User: The target is a bacterial glyoxalase/bleomycin resistance protein/dioxygenase: MKRFHIALAVANLDDSIADYSRRLGQPPSAIVPGKYAMWRTDLLNFSINETPAQAGQLRHVGFEDDSAAAYSSSVDVNGLEWELFSAAEQDARIVSTYGKAVRSTPL

The starting nanobody, numbered sequentially along its chain, is: EVQLVESGGGVVQPGGSLRLSCVASRIDVSDVPMAWYRQTPGNQRDWLATIGIKGPNLYADSVKGRFTVSRDNAKNTVYLQMNSLRPEDTALYYCRDEDDLYWGQGTLVTVSS

Predicted structure:
């Protein structure tokens, strides 16, 4: 399974969760209050970080890919960062950083 | 603005050890997910380890058991202890602030006989 990953900086996490949940048609797959939220749809891994000074900026893109052996990143010809990671690896990073997240999905 | 300065790289024989340091400014390393990566010429940056905040440290399979991460909050510094080094570990090593997406300049590790 492969999802396209988009990571954005946002000004206010709660307002953004409400807006993006409506646009994506589902609640977040993981929430860390005051810091982070992430949605896994059929095709998309969409994450947001609360960093008001950078609100609206694209942080990076990439692929969530079940076949990824490890997290990696590269920079394209325009300076945009591209990540590669598995869903399990992303979930482990959330636990490592935050202990546990509110409302995780089975994946 | 966040600044990350890596040091401690050098030339070491196979089986040897090195400790890399990353001194941070304008962030608190105890509150930000810090990680170590490495890169060889022409390749992507490979993740090695993440220093846990509220959960355990994480390691890539290629370095698990040989590398350990730690931090010293009083010095606002994170470390990568590298043991049992192999020629394949030769790379430019970076620390990274995973929240703010800042990279250091890198420190070179060369493992050769």
């Amino acid at each position: 399974m492969k999802r396209f990953h988009i990571a954005l900086a946002v000004a206010n996490l709660d307002d953004s969760i409400a807006d993006y949940s409506r646009r994506l048609g589902q609640p977040p797959s993981a929430i860390v209050p005051g810091k982070y939220a992430m949605w896994r749809t059929d095709l998309l891994n969409f994450s947001i970080n609360e960093t008001p000074a950078q609100a609206g900026q694209l942080r990076h893109v990439g692929f969530e890919d079940d076949s990824a052996a490890a997290y990696s990143s590269s920079v394209d010809v325009n300076g945009l960062e591209w990540e590669l990671f598995s869903a399990a690896e992303q979930d482990a990073r959330i636990v490592s950083t935050y202990g546990k997240a509110v409302r995780s999905t089975p994946l | 603005e966040v600044q990350l300065v890596e040091s401690g790289g050098g030339v070491v024989q196979p089986g040897g050890s090195l400790r890399l340091s990353c001194v941070a400014s304008r962030i608190d390393v105890s509150d930000v997910p810090m990680a170590w990566y490495r890169q060889t010429p022409g390749n992507q940056r490979d993740w090695l380890a993440t220093i846990g905040i509220k959960g355990p440290n994480l390691y890539a399979d290629s370095v698990k058991g040989r590398f350990t991460v730690s931090r010293d909050n009083a010095k606002n510094t994170v470390y990568l202890q590298m043991n049992s080094l192999r020629p394949e570990d030769t790379a430019l090593y970076y620390c990274r602030d995973e929240d703010d997406l800042y990279w250091g300049q890198g420190t070179l590790v060369t493992v050769s006989s």

Where do they meet?

Expert: The nanobody's CDR2 lies against the target helix around Ser96 and Thr97, CDR3 reaches target Arg59 and Arg93, and the framework runs alongside target Tyr71 to Ser74. All structures and binding outcomes here are computed, and none is measured. Each design is compared with the reference, the best one so far.

User: What do I53Q, P56N and D99W do? Binder Ile53 and Pro56 hydrogen-bond through their backbones to target Ser96, as Asp99 does to Arg59. Ile53 also touches target Thr97.

Expert: The modelled interface deteriorates sharply. No reliable pose emerges, so the cause is unclear.

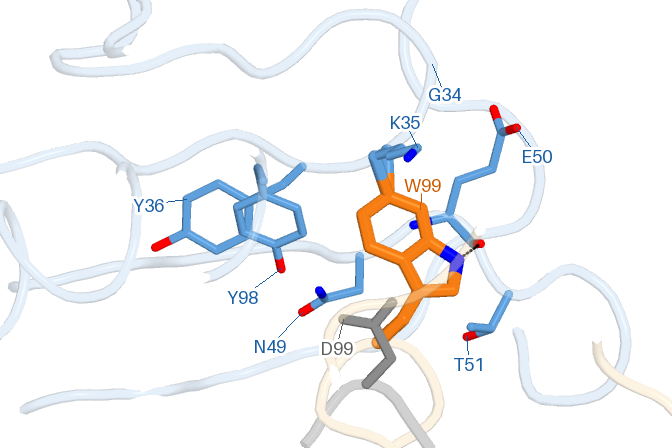
D99W near target Lys35 and Tyr98, with the old side chain gray, the new one orange and target residues blue. Each close-up shows one of several predicted models, with close polar atoms joined by dashes; the text goes by what most predictions agree on, which may be fewer bonds.

User: And G52L with G55I? Gly52 grazes target Ser96, and Gly55 shares a backbone hydrogen bond with it.

Expert: This is expected to be a much weaker binder, with no dependable placement. Bulky replacements for glycine may crowd or strain the loop.

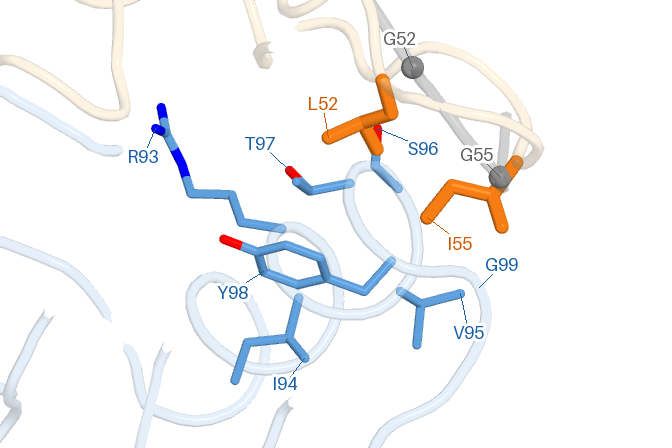
G55I and G52L, laid onto the earlier pose, near target Ser96 and Thr97.

User: What about I53P and N57S? Ile53 contacts target Ser96 and Thr97, while Asn57 only brushes Ser96.

Expert: The pair is predicted to be deleterious. The pose is uncertain, leaving no contacts to explain why.

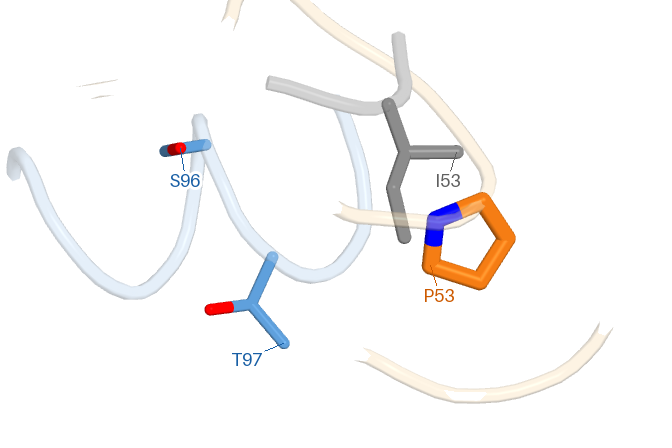
I53P beside target Ser96 and Thr97.

User: How do G55Q and D99E fare, given those residues' backbone bonds to target Ser96 and Arg59?

Expert: They are predicted to destabilize the complex greatly, and no credible pose remains. Both designs replacing Gly55 fare badly, hinting that the loop needs glycine's flexibility, though neither changes it alone.

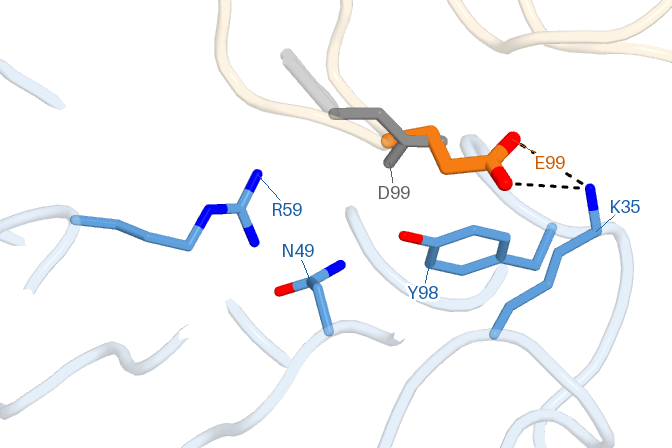
D99E near target Lys35 and Arg59.

User: Suppose I53P is paired with D99E, at the positions contacting target Ser96, Thr97 and Arg59?

Expert: The modelled interface improves, making this the reference. Pro53 loses the Ser96 bond but still rests against Thr97. Glu99 keeps the Arg59 bond and, perhaps through its extra length, reaches target Thr51. Both mutations also appear in poorer designs, so their partners evidently matter.

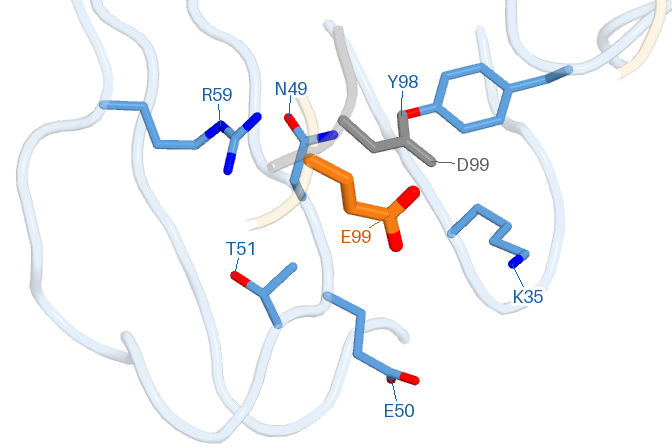
D99E near target Thr51 and Arg59.

User: What of P33G, K54D and L101E? Pro33 touches target Thr97, and Leu101 touches Arg59. Lys54 bonds to the target's Ser96 backbone and lies along Thr97 to Gly99.

Expert: Together they are predicted to stabilize the complex, and all carry forward. The pose shifts, and Gly33 only skims Thr97. Asp54 hydrogen-bonds to the backbone of target Lys100, while Glu101 forms a salt bridge with Arg59 and a hydrogen bond with target His60. Acids plausibly suit these basic neighbours.

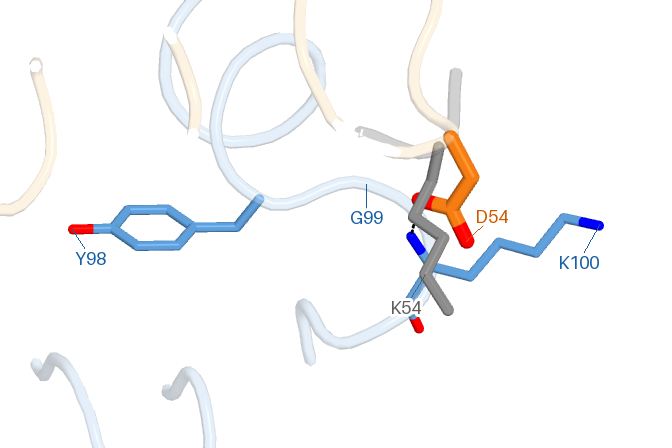
K54D near target Tyr98, Gly99 and Lys100, with the old binder laid onto the new pose.

User: And D28L, P56E and L58F? Asp28 has no lasting contact, Pro56 bonds to target Ser96, and Leu58 touches Ala92, Arg93 and Ser96.

Expert: This is expected to be a stronger binder and becomes the reference. Leu28 and Glu56 make no persistent contact, and Phe58 meets only Ser96. The gain may be indirect: binder Pro53 settles against target Thr97 and Tyr98, and binder Arg45 pairs with target Glu81.

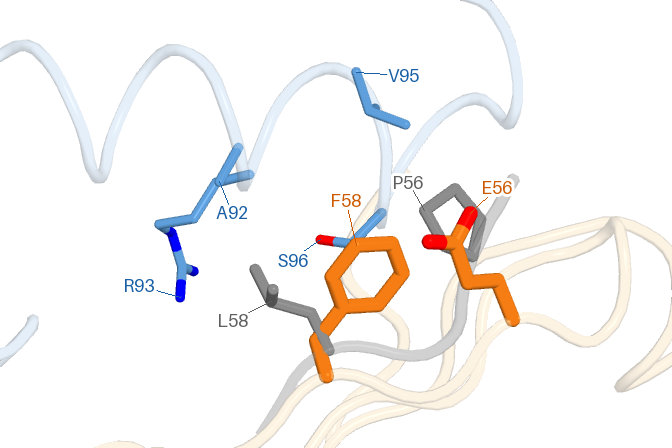
L58F and P56E near target Ala92, Arg93 and Ser96.

User: What happens with G33Y, P53N and E98Y? Gly33 now bonds to the target's Thr97 backbone, Pro53 covers Thr97 to Gly99, and Glu98 forms a salt bridge with Arg93.

Expert: They are expected to hurt badly. The model finds no convincing pose, but losing the charge pair and crowding position 33 are plausible causes.

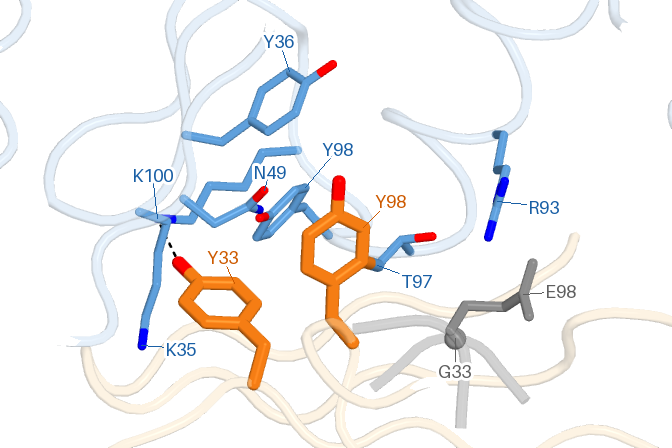
E98Y and G33Y near target Arg93, Thr97 and Tyr98.

User: How about T50M and G52R? Thr50 rests against target Ser96, which Gly52 grazes.

Expert: These are predicted to be strongly deleterious, and the placement is unreliable. Long side chains may not fit so near the helix.

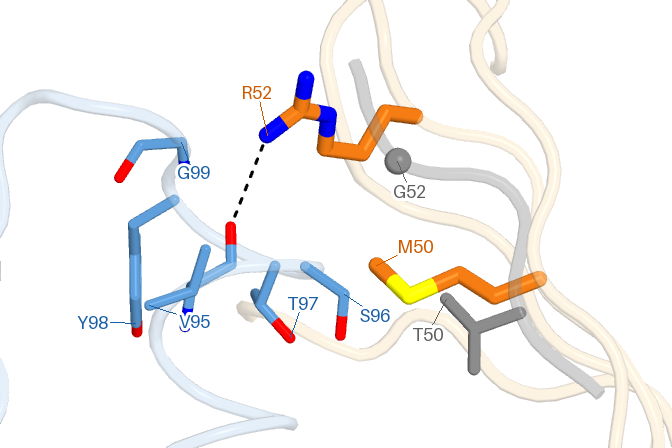
G52R and T50M near target Val95, Ser96 and Thr97.

User: And V32Y with G52S? The old residues lightly touch target Thr97 and Ser96, respectively.

Expert: The pair is expected to help and is kept. Tyr32 still only brushes Thr97, but Ser52 sits more fully against Ser96, perhaps filling a small gap. The gain comes despite losing the Glu81 and His60 interactions.

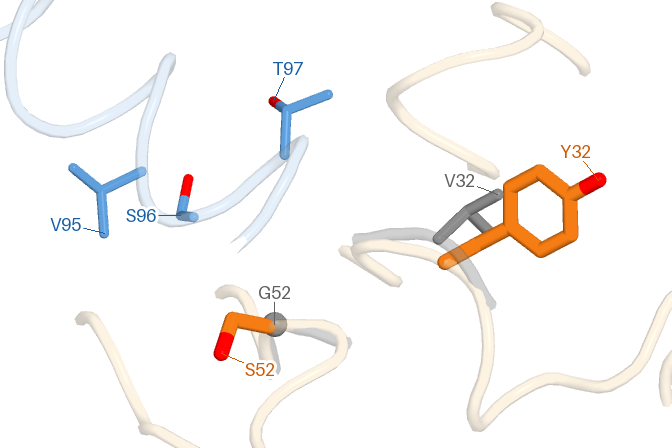
G52S and V32Y near target Ser96 and Thr97.

User: What do F58R and D100N do? Phe58 lies against target Val95 and Ser96, and Asp100 has no regular partner.

Expert: They are predicted to be beneficial, giving a new reference. Arg58 forms a salt bridge with target Glu89 and lies along Ala92 and Arg93. That bridge probably outweighs repulsion from Arg93, although Asn100, still without a partner, could contribute indirectly.

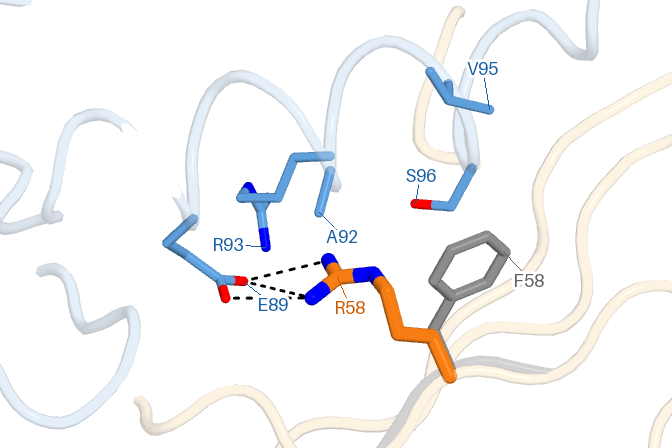
F58R near target Glu89, Ala92 and Arg93.

User: What about Y32N and P53Q? Tyr32 skims target Thr97, and Pro53 covers Thr97 to Gly99.

Expert: The modelled interface deteriorates markedly. Asn32 loses touch, Gln53 makes only glancing contacts, and binder Gly33 loses its bond to Thr97. Proline's rigid ring may be holding the loop in shape.

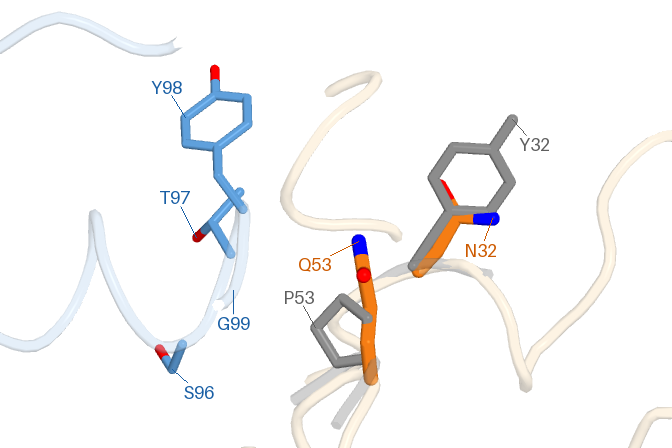
P53Q and Y32N near target Ser96, Thr97 and Tyr98.

User: And E56K with R58L? Glu56 brushes target Lys100, and Arg58 pairs with Glu89.

Expert: A much weaker binder is expected. Leu58 touches target Ala92 and Ser96 but cannot form the salt bridge. Lys56 finds no partner, and binder Asp54 lets go of Lys100, possibly because the added positive charge repels that lysine.

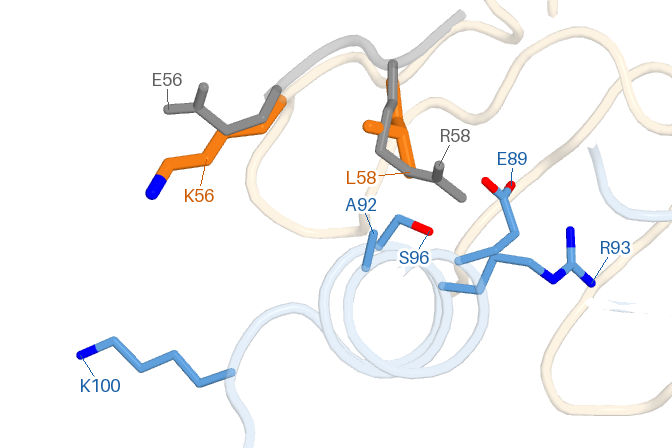
R58L and E56K near target Glu89, Ala92 and Lys100.

User: How do G33A, P53I and R58Y fare? The old residues hold the target's Thr97 backbone, Thr97 to Gly99, and Glu89, respectively.

Expert: They are predicted to destabilize the complex. Ala33 touches Thr97 without the hydrogen bond, Ile53 bonds to the Ser96 backbone, and Tyr58 leans on Ser96. These contacts apparently cannot make up for the lost salt bridge and proline packing.

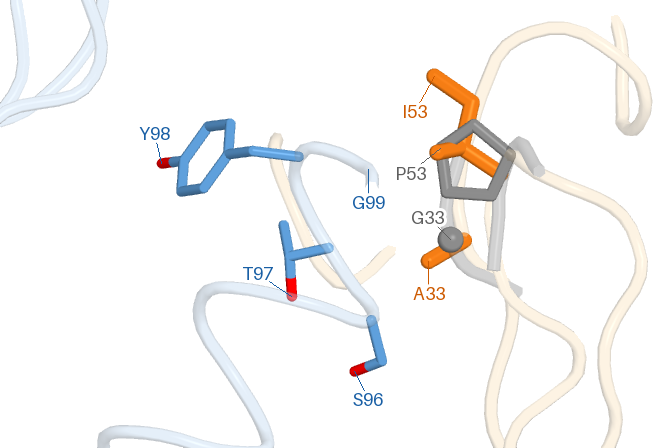
P53I and G33A near target Ser96, Thr97 and Tyr98.

User: What of S52Q and P53T? Ser52 meets target Ser96, and Pro53 spans Thr97 to Gly99.

Expert: They are expected to hurt considerably. Gln52 gains a hydrogen bond to the Ser96 backbone, but Thr53 disengages, and binder Gly33 and Asp54 lose their bonds. Either mutation could be displacing the loop.

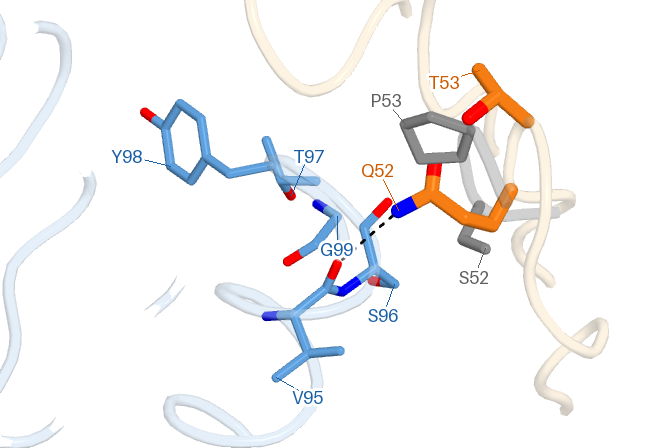
S52Q and P53T near target Ser96, Thr97 and Tyr98.

User: And T50S with R58H? Thr50 touches target Ser96, and Arg58 reaches Glu89.

Expert: The pair is predicted to be highly deleterious. Ser50 scarcely reaches Ser96, and His58 has no stable contact. Histidine, shorter and mostly uncharged, is probably a poor partner for Glu89.

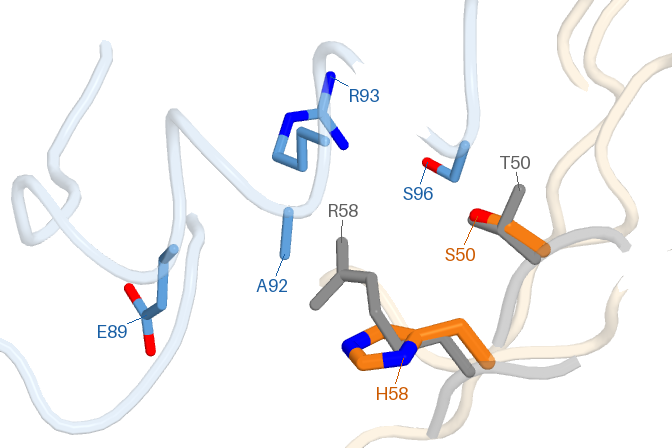
R58H and T50S near target Glu89 and Ser96.

User: Which design is best overall?

Expert: The reference reached with F58R and D100N, which has a confidently modelled interface and is expected to be a far stronger binder than the start: EVQLVESGGGVVQPGGSLRLSCVASRILVSDYGMAWYRQTPGNQRDWLATISPDGENRYADSVKGRFTVSRDNAKNTVYLQMNSLRPEDTALYYCRDEENEYWGQGTLVTVSS

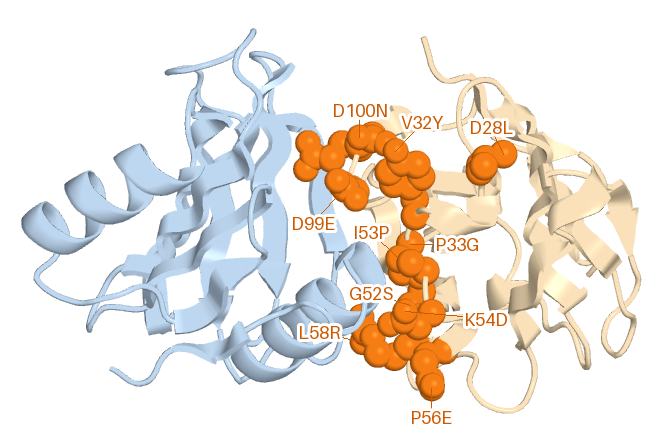
The final complex, with the target pale blue, the binder pale orange and side chains that differ from the start as orange spheres.

User: What does this target want from a binder?

Expert: The predictions favor a close fit to its helix: binder Gly33 bonding to target Thr97, Thr50 and a small Ser52 against Ser96, and Pro53 over Thr97 to Gly99. Around this they favor complementary charges, with binder Arg58 facing target Glu89, Asp54 at Lys100, Glu98 at Arg93, Glu99 at Lys35 and Glu101 at Arg59. Framework Arg45 and Trp47, never varied, make backbone bonds to target Ser73 and Tyr71.

They disfavor bulk at binder positions 33, 52 and 55, and giving up Pro53 or Arg58 once these contacts are established. Because the mutations come in groups, each single-position preference remains an inference.